The target was a hydrogenase maturation protease domain protein from Cyanophyceae.

Target sequence: MVTTSIQTNRDSVSKNALSAPTTERKATHTIPAASQPRFLVIGYGNELRGDDAVGPKVATAVAKWQLSAVKTLAVHQLTPDLASDVSRADYVIFVDACGGEHCARTVQLEPIVGERVPNSLPRSTSHSGDPWILLNLTRQVYSHSPQAWLLQIPTESFNFGDALSSTAQSGYDLAVRTIEHFLQTYQ

Starting minibinder sequence: MNEKQIEELKKILKEIDTEEAKIMLRFFLSNFGYNIKNSDDSEKEILKKAVKLAKKYGIDASEVEKKLQ

Here is the predicted structure of the unmutated complex.
């Protein structure tokens, strides 16, 4: 069954107050009471299947920044229950491995909107879910649709037990740096 | 574009040799200026549009212009 990983953003501390060493950039703090994170990063895919692990690994890397404005989810599949999280964000980045013949040779970041039926079938590895369908559901159920992007990472293989290929590893690194710039654009 | 977004674009253009800068440049063009109907524009076409966007906001485009020669 699908397992949803949730990173806690409530443990963030002021970098001035506690001098916590940050292994990643962009540590921030927020008042924990009623604030909702402005950004949601959802990395999805099967972490036991070679390059299909790359989406969740990107989300996990972003979670290490401990940014109170950013919620991250590393999940096996996009499931309908995620619509609640999506509805609470202003900006959503979906991070996915791209394994189809129509995939670009490098990382792509493109805006997406909700759809009842995918218009761009080759752009999604439908084994892990469909962000266009999830966005449409979010709008239907919660009357709110965030601005959303799909970050697709090129792959070589999806074999059981394989580590990330060199292609997916390079795409992982690039995706993490791209997300950092994206967050700075909307800060 | 607000001032923070202009500053981020300046950083992207200074780092234009990096792959993340190229990705973010496409994002800026699509999101703030040129309604790119097809994200498949060649790198050279993207850089030409980047020079136009930079000049619109008073940003030094000289590094990008070198890549077009």
């Amino acid at each position: 069954m699908v397992t949803t990983s949730i990173q806690t953003n409530r443990d963030s501390v002021s970098k001035n107050a506690l001098s916590a060493p940050t292994t990643e950039r962009k540590a921030t703090h927020t008042i924990p009471a009623a604030s909702q994170p402005r950004f949601l990063v959802i990395g999805y895919g099967n972490e036991l299947r070679g390059d299909d692990a790359v989406g969740p690994k990107v989300a996990t890397a972003v979670a290490k920044w401990q940014l109170s404005a950013v919620k991250t989810l590393a999940v096996h599949q996009l499931t309908p229950d995620l619509a609640s999280d999506v509805s609470r964000a202003d900006y959503v980045i979906f991070v996915d491995a791209c394994g189809g013949e129509h995939c670009a040779r490098t990382v792509q970041l493109e805006p997406i909107v909700g759809e009842r039926v995918p218009n761009s079938l080759p752009r999604s590895t439908s084994h892990s879910g469909d962000p266009w369908i999830l966005l449409n559901l979010t709008r239907q159920v919660y009357s709110h649709s965030p601005q959303a992007w799909l970050l697709q990472i090129p792959t070589e293989s999806f074999n059981f037990g394989d580590a990330l290929s060199s292609t997916a590893q390079s795409g992982y690194d690039l995706a993490v740096r791209t997300i950092e710039h994206f967050l700075q654009t909307y800060q | 574009m607000n001032e923070k977004q202009i500053e981020e674009l300046k950083k992207i253009l200074k780092e234009i040799d990096t792959e993340e800068a190229k990705i973010m440049l496409r994002f800026f063009l699509s999101n703030f200026g040129y309604n790119i109907k097809n994200s498949d524009d060649s790198e050279k076409e993207i850089l030409k549009k980047a020079v136009k966007l930079a000049k619109k906001y008073g940003i030094d485009a000289s590094e990008v212009e070198k890549k077009l020669q």

All structures and binding changes described here were predicted by a computational model that scores interfaces, and none was measured.

Round 1 introduced Asn2Lys, Ser30Gln and Asn31Asp into the starting binder, the first reference, and gave a far poorer predicted binder. In the second helix, Ser30 had grazed target Pro111 and Asn31 had hydrogen-bonded to target Tyr186, while Asn2 had no steady contact. The variant could not be placed reliably, leaving the cause unresolved.

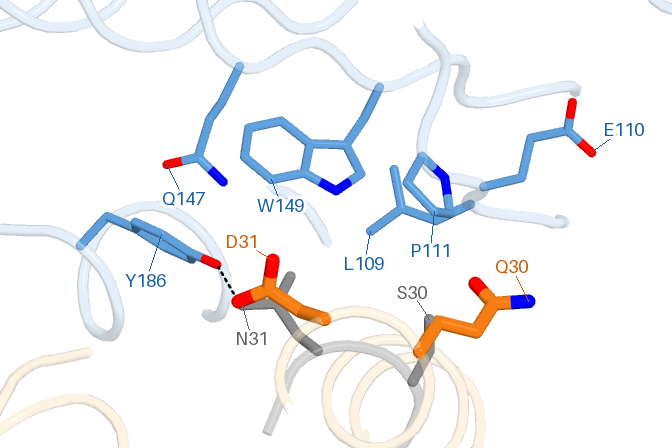
Asn31Asp and Ser30Gln near target Pro111, Trp149 and Tyr186, with old side chains gray, new ones orange and target residues blue. In every panel, a dashed line is a polar contact in that particular model; the discussion ignores those that don't recur across predictions.

Round 2 combined Gln5Glu, Glu8Arg and Asn31Asp and came out ahead in the prediction. The binder shifted, and positions 5 and 31 lost their contacts with target Thr185 and Tyr186, respectively. In the first helix, Glu8 had hydrogen-bonded to target His181, whereas Arg8 lay against target Thr185 and Tyr186. Arginine's long side chain may have suited that surface, although no replacement was isolated. All three were carried forward as the reference.

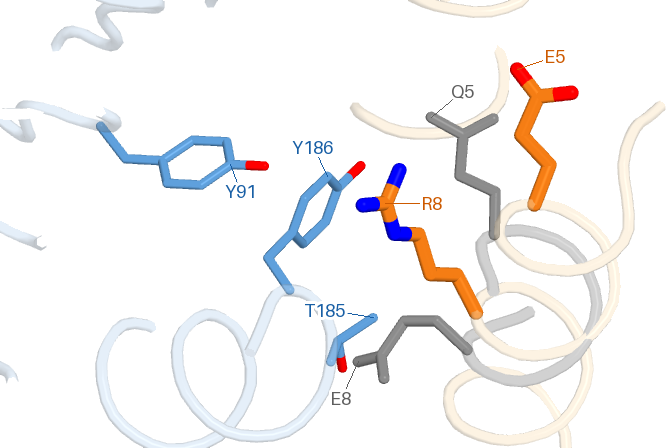
Glu8Arg and Gln5Glu near target Thr185 and Tyr186, with the old binder superposed on the new pose.

In round 3, Ala21Lys, Ser30Ala and Asp40Lys were predicted to be highly damaging. Lys21 packed against target His181, which alanine had only brushed, while binder Ile12 lost contact with that histidine, suggesting competition for space. Positions 30 and 40 had no steady target contact before or after.

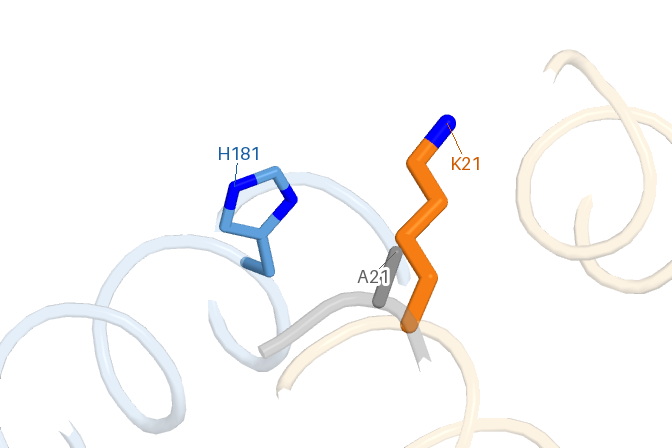
Ala21Lys beside target His181.

Round 4 joined Ala21Lys to the loop replacements Ile36Pro and Lys37Gly, and the variant was far inferior by the score. Lys21 only skimmed target His181, yet binder Ile12 again lost that contact. Neither loop position engaged the target, but binder Asn38 lost a hydrogen bond to target Gln108, perhaps through an altered loop shape.

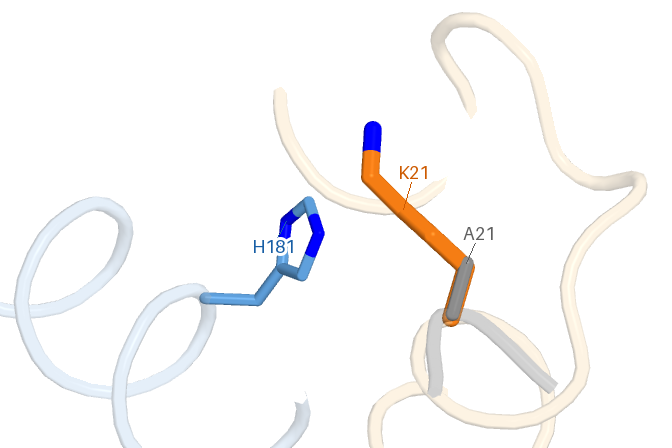
Ala21Lys next to target His181.

Round 5 tested Lys11Gln, Ile23Val and Phe27Ile, which fell far behind in the prediction. Lys11 had hydrogen-bonded to the backbone of target Gln184. Ile23 had packed against target Val107, Leu174 and Thr178, and Phe27 against target Pro111, Trp149 and Tyr186. Smaller side chains may have underfilled these largely nonpolar patches, but no dependable pose emerged.

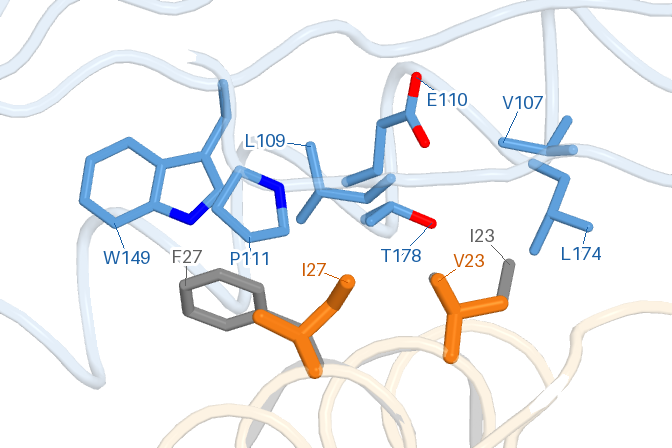
Phe27Ile and Ile23Val near target Val107, Trp149 and Leu174, superposed on the reference pose.

Glu15His, Met24Ala and Phe28Tyr made a much poorer predicted binder in round 6, with no trustworthy placement. Glu15 and Phe28 had been marginal contacts, but Met24 had rested on target His181, Phe182 and Tyr186. Alanine probably could not reach the rings that flexible methionine had covered.

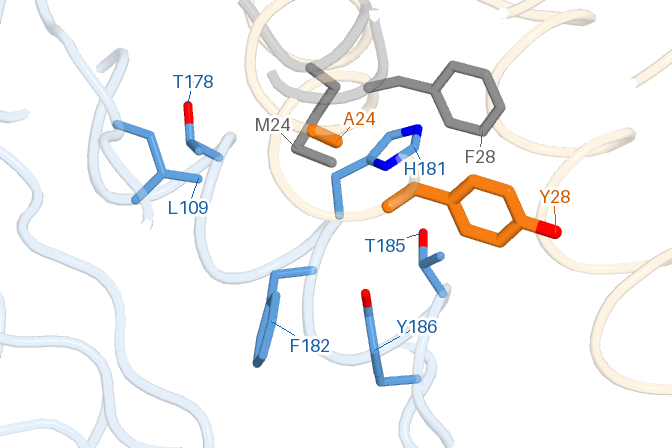
Met24Ala and Phe28Tyr near target His181, Phe182 and Tyr186.

Round 7 brought Glu20Met, Ala21Val and Met24Gln, together predicted to be severely damaging. The binding mode became uncertain. Neutral methionine could not preserve the salt bridge from Glu20 to target Arg177, and glutamine put a polar amide where Met24 had met aromatic rings. Either could have contributed, as could added bulk at position 21.

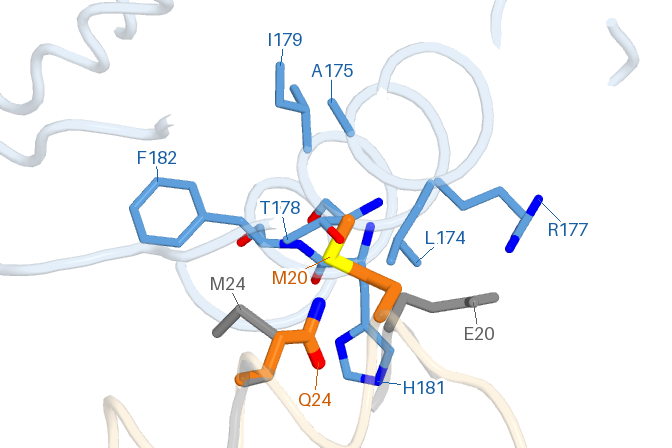
Glu20Met and Met24Gln near target Arg177, His181 and Phe182, superposed on the reference pose.

With Glu19Thr, Phe27Trp and Phe28Ile, round 8 was markedly inferior by the score. Glu19 had lain against target Leu174, and Phe28 had just reached target Tyr186. Tryptophan may have been too bulky for the site of Phe27, although the model found no convincing pose to show this.

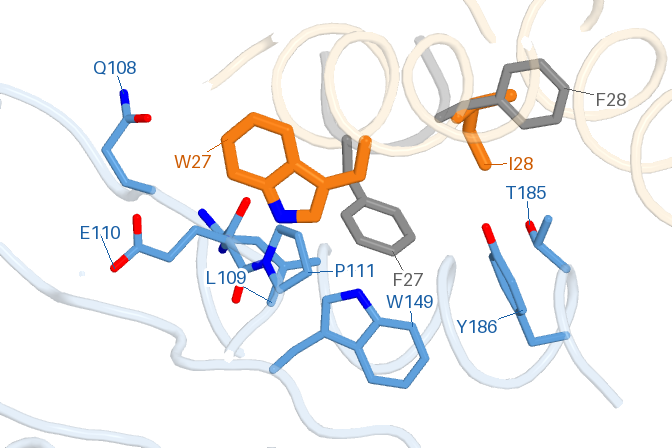
Phe27Trp and Phe28Ile near target Pro111, Trp149 and Tyr186, superposed on the reference pose.

Round 9, comprising Arg8Asp, Phe27Leu and Phe28Tyr, came out far behind in the prediction and lacked a reliable pose. Short, acidic aspartate was unlikely to reproduce the packing of Arg8 on target Thr185 and Tyr186, while leucine kept position 27 hydrophobic but removed its flat ring.

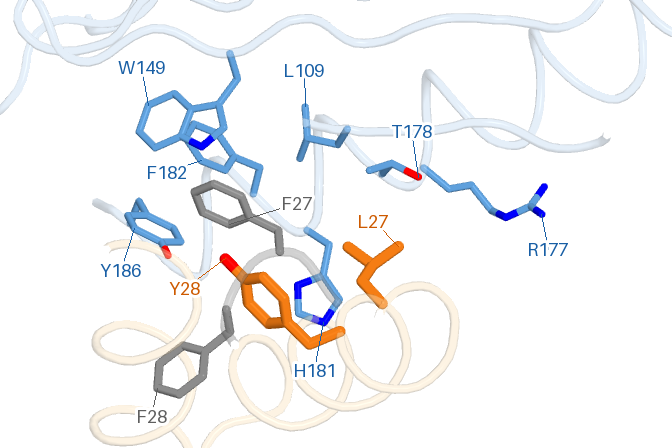
Phe27Leu and Phe28Tyr near target Trp149, Phe182 and Tyr186, superposed on the reference pose.

In round 10, Arg8Leu, Lys11Ser and Phe27Tyr yielded a far poorer predicted binder, again without a credible placement. Both first-helix side chains became shorter and uncharged, and position 27 gained a hydroxyl. Isoleucine, tryptophan, leucine and tyrosine had each accompanied a large loss there, suggesting a close fit for phenylalanine, though none was tested alone.

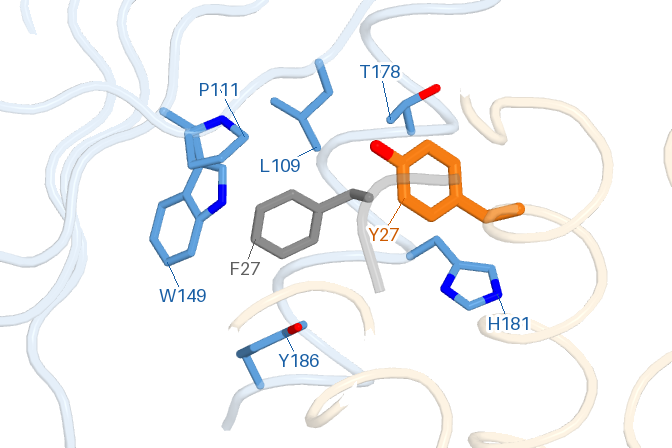
Phe27Tyr near target Pro111, Trp149 and Tyr186, superposed on the reference pose.

Round 11 applied Ser30Ala, Ile36Pro and Gln69Asp, which were predicted to be advantageous. Unlike serine, Ala30 packed against target Pro111 and Trp149, where a small nonpolar group plausibly fitted well. Positions 36 and 69 stayed out of contact. As the binder shifted, Glu20 gained a hydrogen bond to target His181 and Arg26 met target Glu110, while Lys11 lost its bond to target Gln184. Ser30Ala and Ile36Pro had each appeared in an inferior variant containing Ala21Lys, so their effects probably depended on context. All three replacements entered the reference.

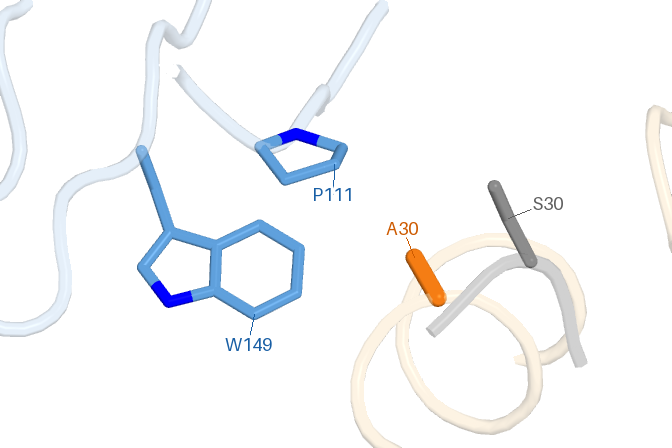
Ser30Ala beside target Pro111 and Trp149.

Round 12 introduced Glu15Asn, Lys37Gly and Leu53Ala and was far inferior by the score. None of the original residues had steadily touched the target, and Asn15 only grazed target His181. The pose moved, undoing the newly gained contacts of binder Glu20 and Arg26. Trimming Leu53 in the third helix or loosening the loop may have disturbed the fold.

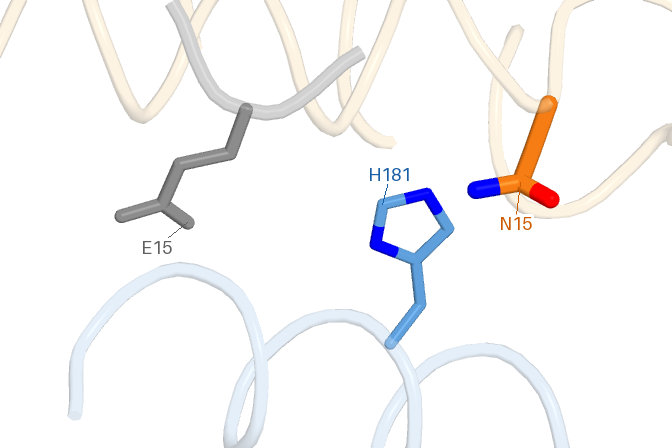
Glu15Asn near target His181, with the old binder superposed on the new pose.

Lys37Gly, Ser42Thr and Ile59Leu, in round 13, came out far behind in the prediction. All lay off the interface, yet binder Arg26 left target Glu110, and binder Tyr34 lost its hydrogen bond to the backbone of target Ala148. Every variant with Gly37 had fared badly, possibly through excess loop flexibility, but the contacts did not establish a cause.

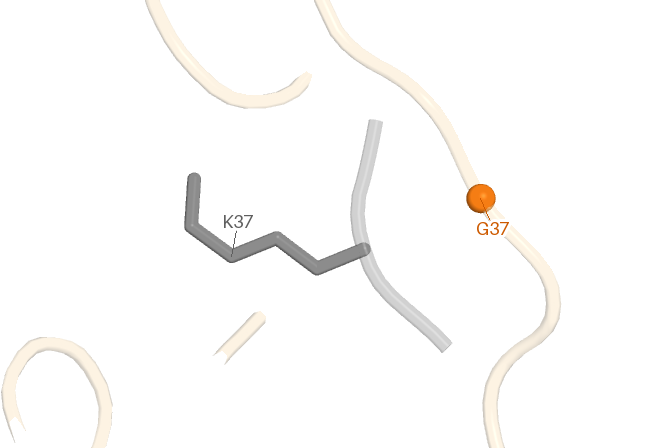
Lys37Gly, with no target residue close enough to be drawn.

Round 14 combined Asp17Thr, Ser42Thr and Tyr57Phe, giving a much poorer predicted binder. These positions also made no steady target contact. Nevertheless, binder Tyr34 lost its packing on target Pro111 and its hydrogen bonds to the backbone of target Ile112 and Ala148. How the effect reached Tyr34 was unclear.

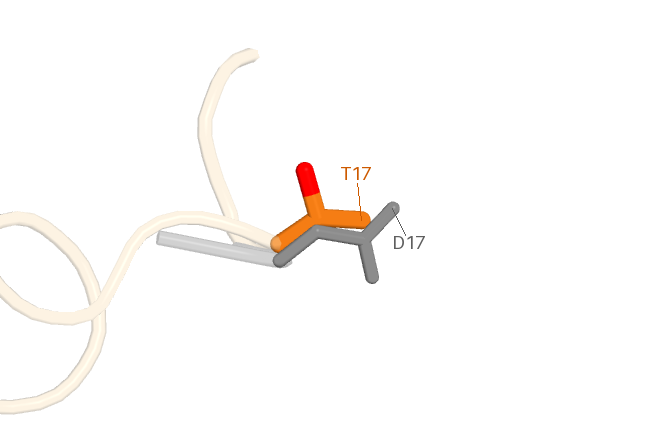
Asp17Thr, with no target residue within drawing range.

In round 15, Arg8Gln, Ala30Ser and Asp31Pro were predicted to be strongly damaging, and the pose became unreliable. Arg8 had contacted target Thr185, and serine reversed the nonpolar replacement at position 30. In this reference, Asp31 had hydrogen-bonded to target Gln147 and Tyr186. Proline could not supply those side-chain bonds and may have distorted the helix.

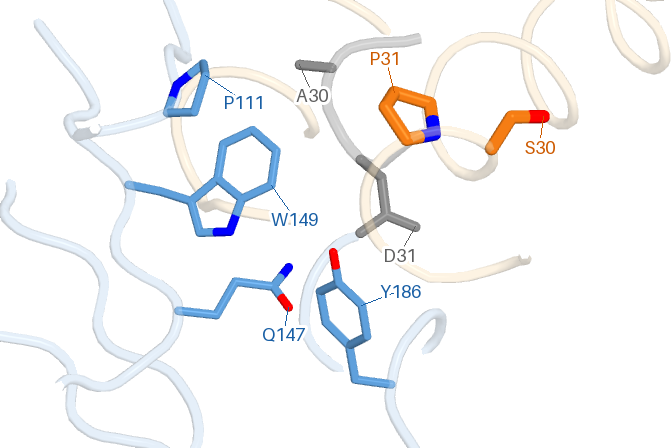
Asp31Pro and Ala30Ser near target Pro111, Gln147, Trp149 and Tyr186, superposed on the reference pose.

Round 16 tested Phe27Asp, Asp31Asn and Asn35Glu and was inferior by the score. In a shifted pose, Asp27 still touched target Leu109 and hydrogen-bonded to target Trp149, but lost phenylalanine's contacts with target Phe182, Thr185 and Tyr186. Asn31 merely brushed target Pro111, and positions 31 and 35 both lost their bonds to target Gln147. The new hydrogen bond apparently did not compensate.

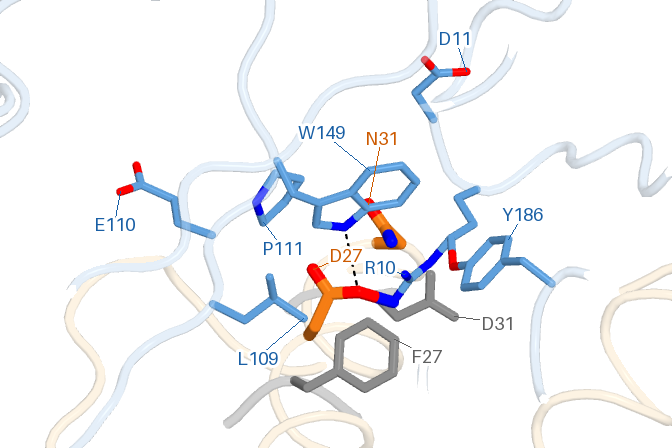
Phe27Asp and Asp31Asn near target Leu109, Trp149 and Tyr186.

The round 11 design was the best overall, a far better predicted binder than the start, with a confidently modelled interface. It carried Gln5Glu, Glu8Arg, Ser30Ala, Asn31Asp, Ile36Pro and Gln69Asp.

Final sequence: MNEKEIERLKKILKEIDTEEAKIMLRFFLADFGYNPKNSDDSEKEILKKAVKLAKKYGIDASEVEKKLD

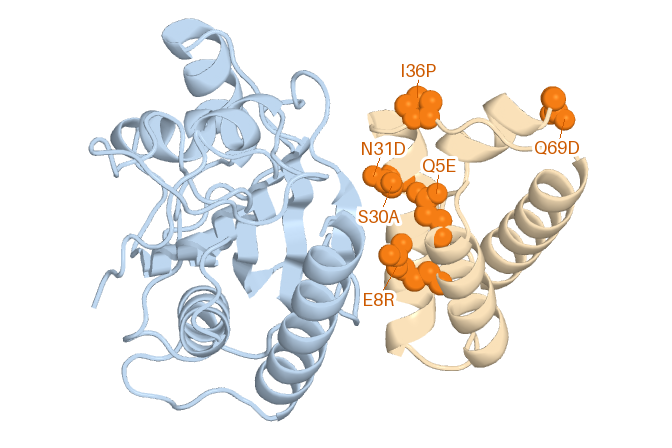
The final complex, with the target pale blue, the binder pale orange and side chains differing from the start as orange spheres.

The predictions favored a second helix with a nonpolar center: Phe27 against target Leu109, Trp149, Phe182 and Tyr186, Ile23 against target Val107 and Leu174, Met24 against target His181, and a small Ala30 against target Pro111 and Trp149. Around it, they favored complementary charges, with Glu20 opposite target Arg177 and Arg26 opposite target Glu110. Hydrogen-bonding side chains at binder positions 31 and 35 engaged target Gln147, Tyr34 reached the target backbone, and the long Arg8 covered target Thr185. The predictions disfavored variants that replaced Phe27 or Met24, enlarged Ala21, removed the charge at 20, or placed proline at 31 or glycine at 37, and even conservative changes away from the interface could be costly. Because replacements always came in groups, these preferences remained inferences.